# Exploring an antibody interface with ferredoxin III

The starting design is an antibody Fv, a pair of heavy and light variable domains, set against ferredoxin III from Alphaproteobacteria.

Target sequence: MSSFKTRDGTDYTPLYLTDINGATCIGCGRCFKVCPQSVMTLYGVDEAGEVLGIVTEDDDDDFDGELNRKIMKVEHPGACIGCNACARVCPKNCQTHVPAGELAA

Starting design: VH: QVQLVQSGAEVKKPGASVKVSCKAFGYNVTDDYAHWVRQAPGQGLEWVGWISYYDGKTNYAQKFQGRVTMTRDTSISTAYMELSRLRSDDTAVYYCARDPGNETYFDIWGQGTMVTVSS VL: DIQMTQSPSSVSASVGDRVTIACRASESVDNYLNWYQQRPGKAPQLLIYAADKLQSGVPSRFSGSGSGTDFTLTINSLQPEDFATYYCQQDWYRPWTFGGGTKLEIK

Predicted complex (target, then binder):
Amino acid sequence: MSSFKTRDGTDYTPLYLTDINGATCIGCGRCFKVCPQSVMTLYGVDEAGEVLGIVTEDDDDDFDGELNRKIMKVEHPGACIGCNACARVCPKNCQTHVPAGELAA
Amino acid sequence: QVQLVQSGAEVKKPGASVKVSCKAFGYNVTDDYAHWVRQAPGQGLEWVGWISYYDGKTNYAQKFQGRVTMTRDTSISTAYMELSRLRSDDTAVYYCARDPGNETYFDIWGQGTMVTVSS
Amino acid sequence: DIQMTQSPSSVSASVGDRVTIACRASESVDNYLNWYQQRPGKAPQLLIYAADKLQSGVPSRFSGSGSGTDFTLTINSLQPEDFATYYCQQDWYRPWTFGGGTKLEIK
Repeated sequence: MSSFKTRDGTDYTPLYLTDINGATCIGCGRCFKVCPQSVMTLYGVDEAGEVLGIVTEDDDDDFDGELNRKIMKVEHPGACIGCNACARVCPKNCQTHVPAGELAA
Repeated sequence: QVQLVQSGAEVKKPGASVKVSCKAFGYNVTDDYAHWVRQAPGQGLEWVGWISYYDGKTNYAQKFQGRVTMTRDTSISTAYMELSRLRSDDTAVYYCARDPGNETYFDIWGQGTMVTVSS
Repeated sequence: DIQMTQSPSSVSASVGDRVTIACRASESVDNYLNWYQQRPGKAPQLLIYAADKLQSGVPSRFSGSGSGTDFTLTINSLQPEDFATYYCQQDWYRPWTFGGGTKLEIK
């Protein structure tokens, strides 16, 4: 169960995305683009950090001028396959990954 | 006026260390990243790493891992790069460059610091 | 690491010419591709970011295009100050890497 293998039989440990630090996220969308699953969702937030709604890279909605910035959030953590691709593209080291077998519940 | 000003040229022997400073003027560094890029004489550009002014976290190119240390002092708007166990092939101009906090490109560069390692 | 290959390594041109410089990434970098100009003895200066966006204060004779693996910098109507070395750089995947440079010389 906690043991995974590459195609040639080498042991492999998934690294599951558990958190994205909204304070350092720049809303660039790189991690979303490389994720093979629907783990993350990009949100617009106001000056106080309150969520305004879901945004896409192509959407210019400014929420009636309330939009302060965009942040990526972990939406569906259970869909994560632990490939670590999102960590490798994150330019600001915003993400926390936990090895398989170290997750609480 | 927005600019980055680096410390002066250094001449070092193999095995020594060098510490280069990069002071920012004309803007608030708090949310920014300082990058270091080097250029050997007559050669292209090579990224060394970055440090966050916000939380002091660093990321180094693997080639420099274990030999480079980046620090910052936000109160004086200054970033530092220290390279240890110098070799002759570390001879280069070392640039600091600003990554504006909401982007990833280098919009402002320091004037460069020549580090010469002679045997 | 993503390798960035520029071509040509050098080009000779005259004032008023149109010049095109190519940059190829070893794997897709989406649109995370920047162009820098470096005059002799000077630090690099940003020209283009996100493949095709012109940095503030850069003359409109510079333009960028491309996505994925193939990118182009175009300089229309060369001026004397444009004779320099040009570098592409990807900021998609760490470590960020630069092309080998293209030296633009006066014919």

All structures here are computed, and each change in binding is a model's estimate rather than a measurement. Binder residues carry H: or L: for the heavy or light chain, and target residues have no prefix. Numbering is sequential along each chain.

The heavy chain gathers around a target loop, where H:Tyr33 and H:Trp50 lie against Lys92, H:Asp99 pairs with its charge, and the backbone of H:Glu103 hydrogen-bonds to it. The light chain covers the helical residues Arg30, Lys33, Val34, Arg88 and Val89, largely with aromatic side chains. Each trial modifies the incumbent, the best design so far, and is compared with it.

## Trial 1: H:Asn102Asp

H:Asn102Asp leaves predicted binding about the same. This CDR-H3 residue only grazes Ile26, whether amide or acid, so the new charge finds no partner. The starting design remains the incumbent.

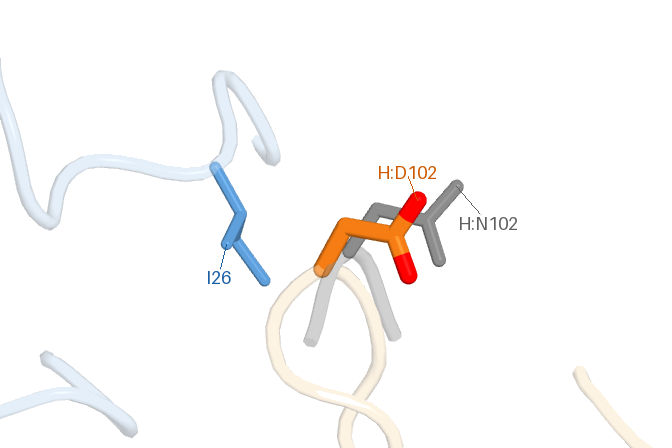
H:Asn102Asp near Ile26, with the old side chain gray, the new one orange and the target residue blue. Each close-up shows one of several predicted models, with close polar atoms joined by dashes; the text counts only contacts that most of the models share.

## Trial 2: L:Tyr93Glu

L:Tyr93Glu makes little difference to predicted binding and is not kept. In CDR-L3, the tyrosine rests against Arg88 and Val89. Glutamate stays against Arg88 and forms a salt bridge with it, but leaves Val89. The charge pair may roughly repay the lost nonpolar contact.

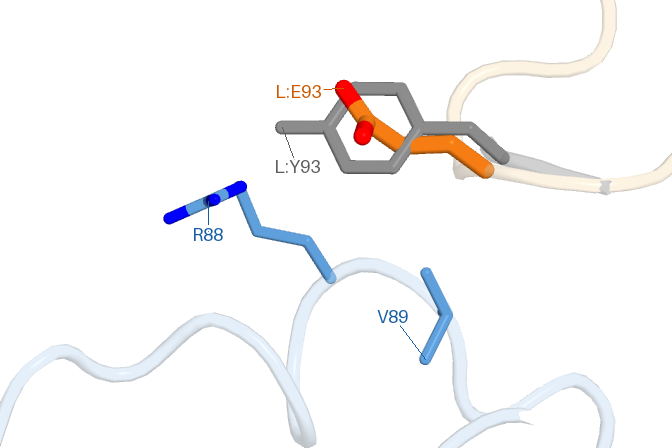
L:Tyr93Glu with target residues Arg88 and Val89.

## Trial 3: L:Trp92Gly

With L:Trp92Gly, predicted binding is weaker. This CDR-L3 tryptophan spans Arg30, Lys33, Val34 and Val89, whereas glycine only skims the surface. The salt bridge from L:Asp30 to Lys33 goes too, as do hydrogen bonds from H:Thr104 to Arg30 and from L:Tyr32 to Cys28. New heavy-chain contacts apparently cannot make up for uncovering this patch.

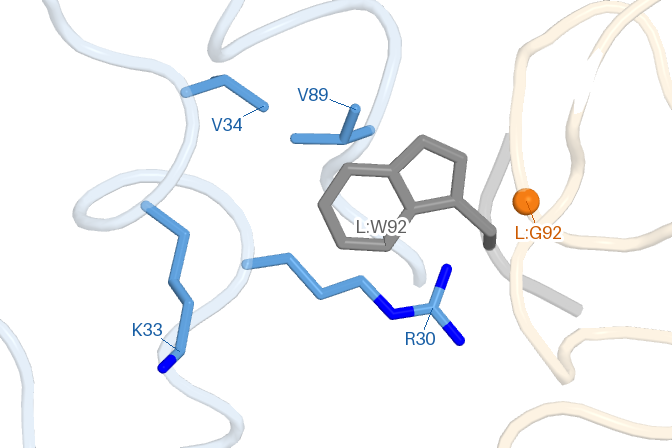
L:Trp92Gly beside Arg30, Lys33, Val34 and Val89.

## Trial 4: L:Tyr32Leu

L:Tyr32Leu is predicted to diminish binding. The CDR-L1 tyrosine lies along Arg30 and hydrogen-bonds to the backbone of Cys28. Leucine preserves the Arg30 contact, but its side chain cannot form hydrogen bonds, which suggests that nonpolar bulk alone is insufficient here.

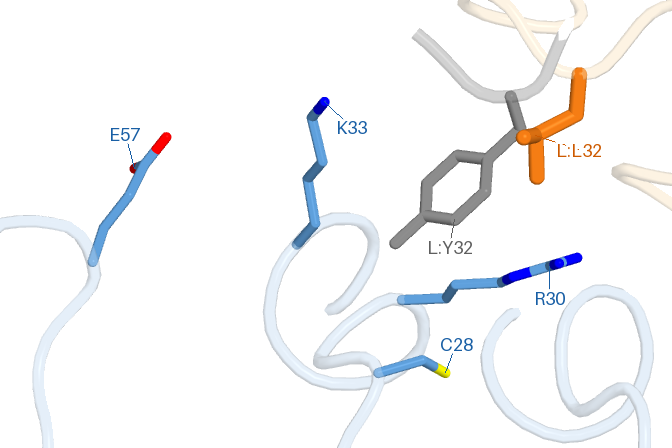
L:Tyr32Leu with Cys28, Arg30, Lys33 and Glu57.

## Trial 5: L:Tyr32Asp

L:Tyr32Asp also weakens predicted binding. Aspartate forms a salt bridge with Arg30 but gives up the Cys28 bond. Hydrogen bonds from H:Thr104 to Arg30 and from L:Arg94 to the Cys90 backbone also vanish, although H:Pro100 gains one to Lys92. A complementary charge seems a poor exchange for tyrosine's reach.

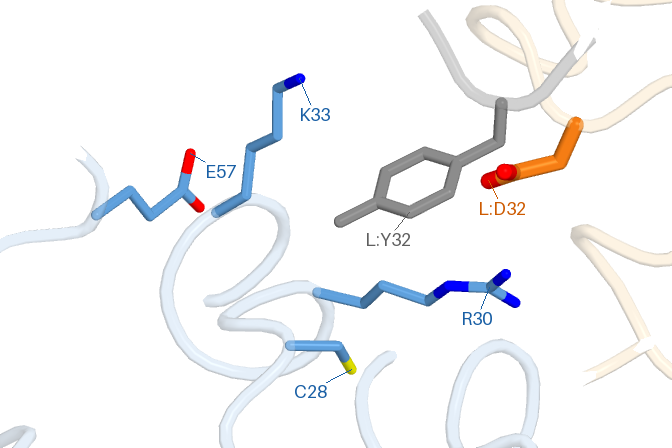
L:Tyr32Asp among Cys28, Arg30, Lys33 and Glu57.

## Trial 6: H:Tyr54Phe

Predicted binding holds steady with H:Tyr54Phe, and the incumbent stays. Without its hydroxyl, this CDR-H2 ring no longer rests on Thr24 or makes any lasting target contact. That contact therefore appears to contribute little.

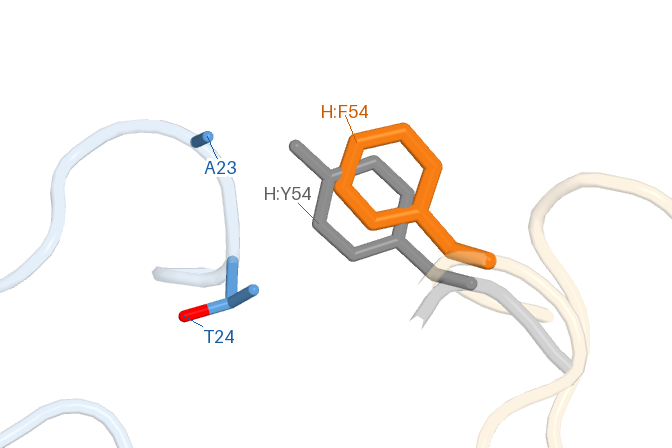
H:Tyr54Phe near Ala23 and Thr24.

## Trial 7: H:Tyr33Asp and H:Asp55Leu

Together, H:Tyr33Asp and H:Asp55Leu are predicted to diminish binding. In CDR-H1, a ring against Lys92 gives way to an aspartate bonded to the Asn93 backbone. H:Leu55 meets Asn21, where the old aspartate only brushed Thr24.

Other contacts rearrange: L:Trp96 leaves Pro91 as H:Trp50 meets it, and the bonds from H:Glu103 to Lys92 and L:Tyr32 to Cys28 disappear. Losing aromatic cover on Lys92 may matter, but neither substitution is tested alone.

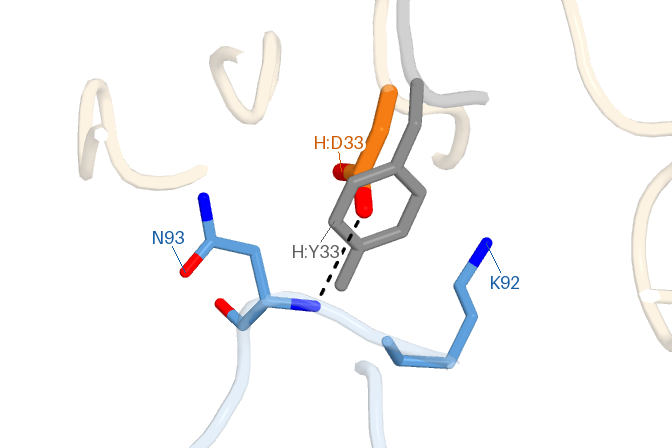
H:Tyr33Asp with Lys92 and Asn93, the old binder superimposed on the new pose.

## Trial 8: H:Pro100Ala

H:Pro100Ala has no appreciable effect on predicted binding and is set aside. The CDR-H3 proline is only just in reach of Lys92, and alanine has no consistent target contact. Proline's rigid ring seems dispensable here.

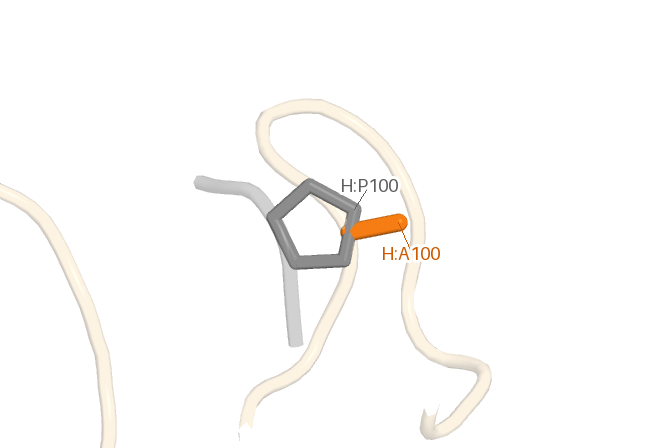
H:Pro100Ala, with no target residue near enough to show.

## Trial 9: L:Trp92Phe

L:Trp92Phe is predicted to boost binding, and this variant becomes the incumbent. Phenylalanine still covers Arg30, Val34 and Val89, while letting go of Lys33. Elsewhere, Lys92 gains a hydrogen bond from the H:Pro100 backbone and loses its contact with H:Trp50. Taken with the glycine result, this suggests that the patch needs a hydrophobic side chain and accommodates a compact ring better than a broad indole.

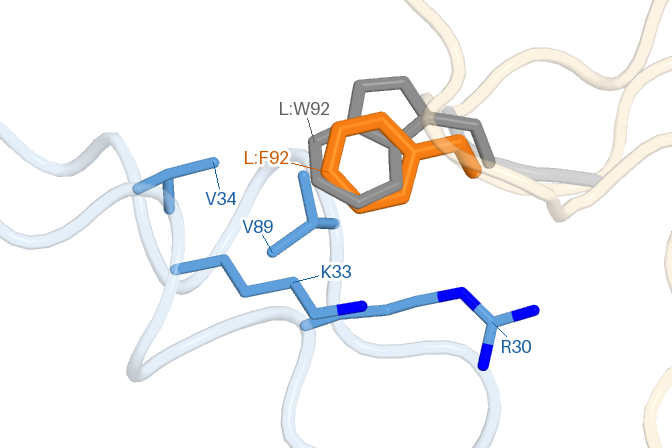
L:Trp92Phe beside Arg30, Lys33, Val34 and Val89.

## Trial 10: L:Glu27Trp and L:Tyr32Gln

Combining L:Glu27Trp and L:Tyr32Gln leaves predicted binding essentially level, so neither CDR-L1 substitution is kept. L:Glu27 loses its salt bridge to Arg88, the tryptophan finds no stable partner, and L:Tyr93 also leaves Arg88. L:Gln32 drops the Cys28 bond but lies against Arg30 and hydrogen-bonds to it. The Cys28 bond thus looks replaceable, although the two substitutions could mask each other's effects.

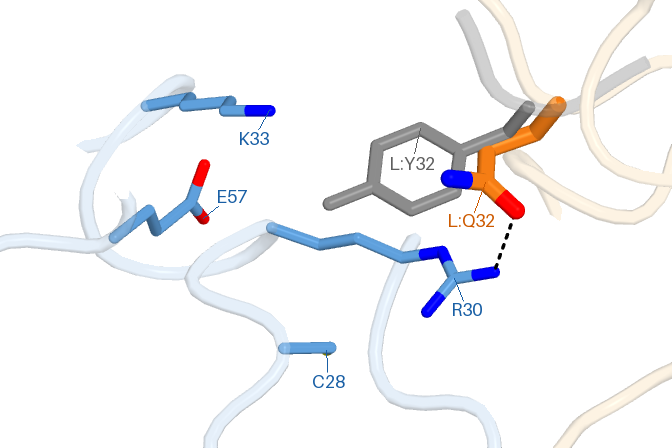
L:Tyr32Gln with Cys28, Arg30, Lys33 and Glu57.

## Trial 11: H:Glu103Thr

Predicted binding is stronger with H:Glu103Thr, which joins L:Trp92Phe in the incumbent. This CDR-H3 position bonds to Lys92 through its backbone both before and after.

The differences lie elsewhere. H:Trp50 returns to Lys92 and hydrogen-bonds to the Pro91 backbone, and L:Tyr32 bonds to Lys33, while H:Pro100 and H:Gly101 lose backbone bonds to Lys92. The short, branched threonine may act indirectly, by changing how the loop settles.

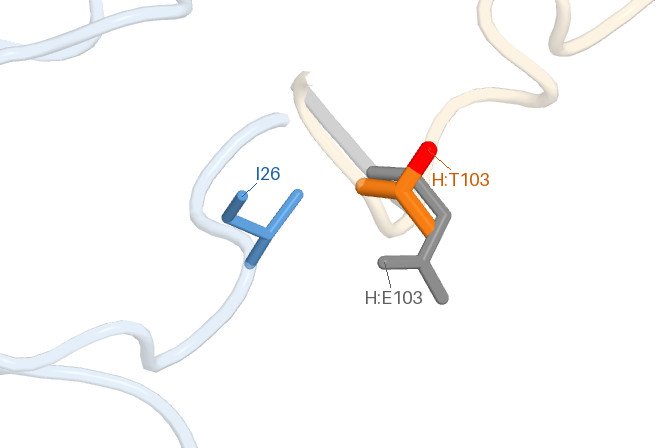
H:Glu103Thr near target residue Ile26.

## Trial 12: H:Thr103Gln and L:Trp96Tyr

H:Thr103Gln with L:Trp96Tyr makes predicted binding much weaker. Glutamine retains the backbone bond to Lys92, but in CDR-L3 the smaller tyrosine scarcely reaches Pro91, where tryptophan sat closely. H:Trp50 loses its hold on Pro91 and Lys92, and H:Tyr54 leaves Thr24. Despite new hydrogen bonds to Lys92, a looser fit around Pro91 is a plausible cause, though it cannot be assigned to either substitution.

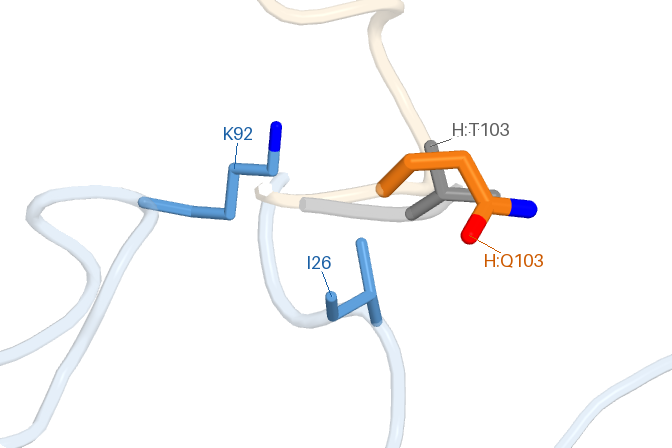
H:Thr103Gln with Ile26 and Lys92.

## Trial 13: L:Phe92Tyr and L:Arg94Tyr

The CDR-L3 pair L:Phe92Tyr and L:Arg94Tyr is predicted to diminish binding. L:Tyr92 keeps Val89 but loses Arg30 and Val34. L:Tyr94 trades arginine's bond to the Ala87 backbone for one to Pro91, retains those to Arg88 and Cys90, and lies against all three of its partners. H:Trp50 meanwhile loses its own Pro91 bond. The added contact may fail to offset poorer coverage of the helical patch.

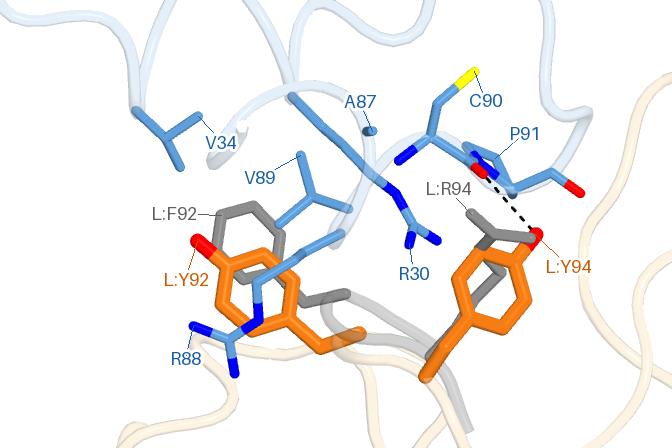
L:Arg94Tyr and L:Phe92Tyr with Arg30, Val34 and the stretch from Ala87 to Pro91.

## Trial 14: H:Asn59Ser

After H:Asn59Ser, predicted binding is much as before, and the incumbent stands. The CDR-H2 asparagine has no persistent target contact, and serine makes only a glancing one with Asn93, so little is gained or lost.

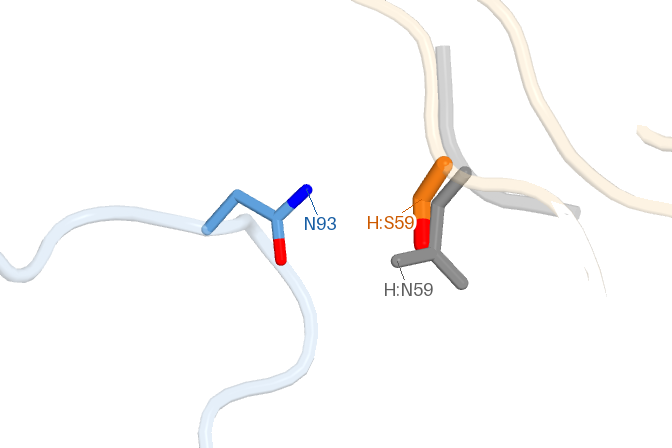
H:Asn59Ser near target residue Asn93.

## Trial 15: L:Tyr93His

L:Tyr93His is predicted to diminish binding sharply. Histidine contacts Arg88 and Val89 just as tyrosine does, so the local contacts do not explain the drop, especially as glutamate was tolerated in the starting design. The effect may be indirect: H:Trp50 loses its bond to Pro91, L:Tyr32 loses its bond to Lys33, and H:Thr104 no longer leans on Arg30.

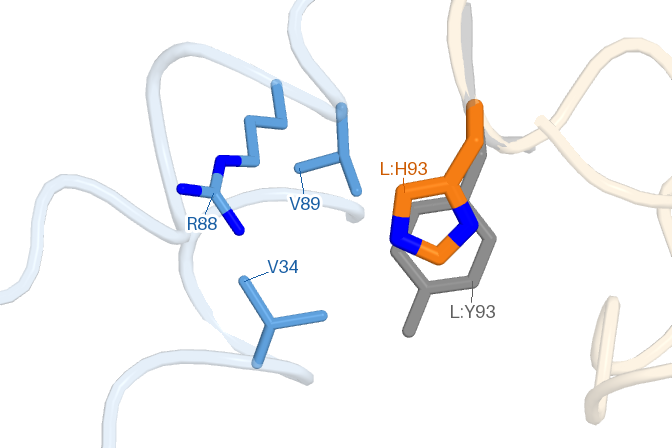
L:Tyr93His with Val34, Arg88 and Val89.

## Trial 16: H:Pro100Arg and L:Arg94Lys

With H:Pro100Arg and L:Arg94Lys, predicted binding is stronger, and both enter the incumbent. H:Arg100, like the proline it replaces, makes no lasting target contact. L:Lys94 preserves the bonds to the backbones of Ala87, Arg88 and Cys90 and adds one to Asn93. H:Asn59 also settles against Asn93, while H:Thr104 eases off Arg30 and L:Tyr32 loses its Lys33 bond.

Lysine's compact charged tip may suit this cluster of hydrogen-bond acceptors, but the gain belongs to the pair, since neither substitution is isolated.

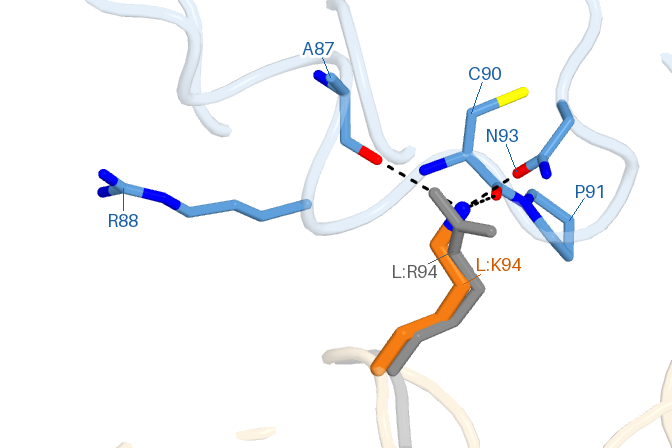
L:Arg94Lys among Ala87, Arg88, Cys90, Pro91 and Asn93.

## Trial 17: L:Phe92Tyr

On its own, L:Phe92Tyr gives weaker predicted binding. The ring stays against Arg30 and Val89 but loses Val34. The L:Asp91 salt bridge to Arg30 and the L:Tyr32 bond to Cys28 also break. Tyrosine adds only a hydroxyl, which is probably too polar or too bulky for this spot beside the valines.

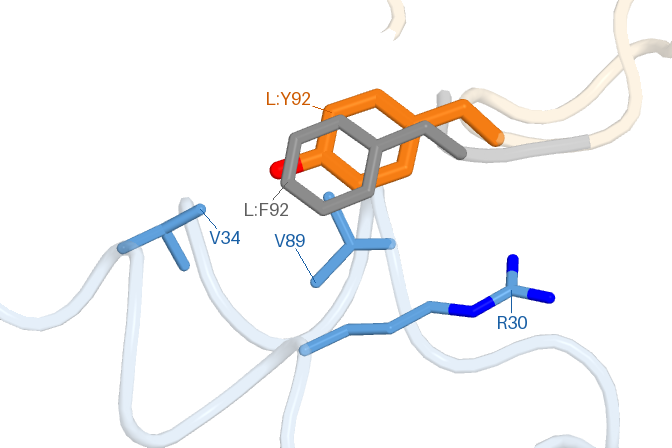
L:Phe92Tyr beside Arg30, Val34 and Val89.

## The final design

The best design is the one from trial 16, carrying H:Pro100Arg, H:Glu103Thr, L:Trp92Phe and L:Arg94Lys. Its predicted binding is far stronger than that of the starting design, and its interface is modelled with confidence.

Final design: VH: QVQLVQSGAEVKKPGASVKVSCKAFGYNVTDDYAHWVRQAPGQGLEWVGWISYYDGKTNYAQKFQGRVTMTRDTSISTAYMELSRLRSDDTAVYYCARDRGNTTYFDIWGQGTMVTVSS VL: DIQMTQSPSSVSASVGDRVTIACRASESVDNYLNWYQQRPGKAPQLLIYAADKLQSGVPSRFSGSGSGTDFTLTINSLQPEDFATYYCQQDFYKPWTFGGGTKLEIK

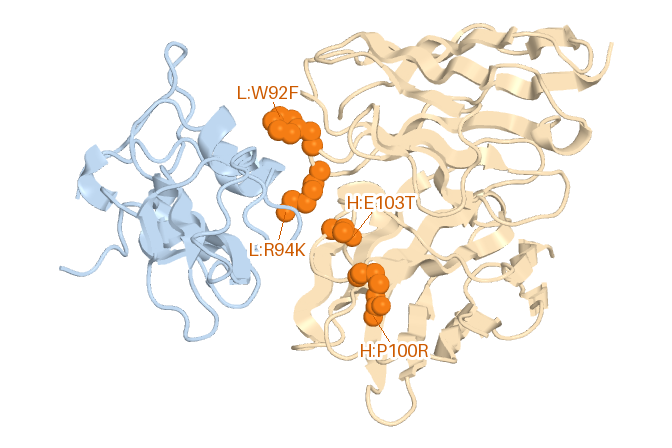
The final complex, with the target pale blue, the binder pale orange and the side chains that differ from the start as orange spheres.

## What this target wants from a binder

On the helical patch of Arg30, Val34 and Val89, the predictions favor a compact, nonpolar ring. L:Phe92 does better than tryptophan or tyrosine, and stripping the position to glycine is costly. Around it, L:Asp30 and L:Asp91 supply acidic partners for Lys33 and Arg30. L:Tyr32 appears to need both reach and hydrogen bonding: leucine and aspartate fall short, while glutamine is tolerated as part of a pair. At L:Tyr93, glutamate is a neutral exchange in the starting design, and histidine is the replacement to avoid.

Along the stretch from Ala87 to Asn93, the predictions favor aromatic cover with well-placed polar groups. H:Tyr33, H:Trp50 and L:Trp96 surround Pro91 and Lys92, H:Asp99 meets the lysine's charge, and L:Lys94 donates hydrogen bonds to the target's backbone and to Asn93. Paired substitutions that replace H:Tyr33 or L:Trp96 weaken predicted binding, so both rings are safer kept.

In CDR-H3, the predictions prefer H:Thr103 to glutamate even though its hydrogen bond comes from the backbone, and they support H:Arg100 only as tested, alongside L:Lys94. Conservative substitutions at the margins, at H:Tyr54, H:Asn59 and H:Asn102, change little. A new salt bridge to this basic surface is not enough in itself to boost predicted binding, so close fit should not be traded away for charge.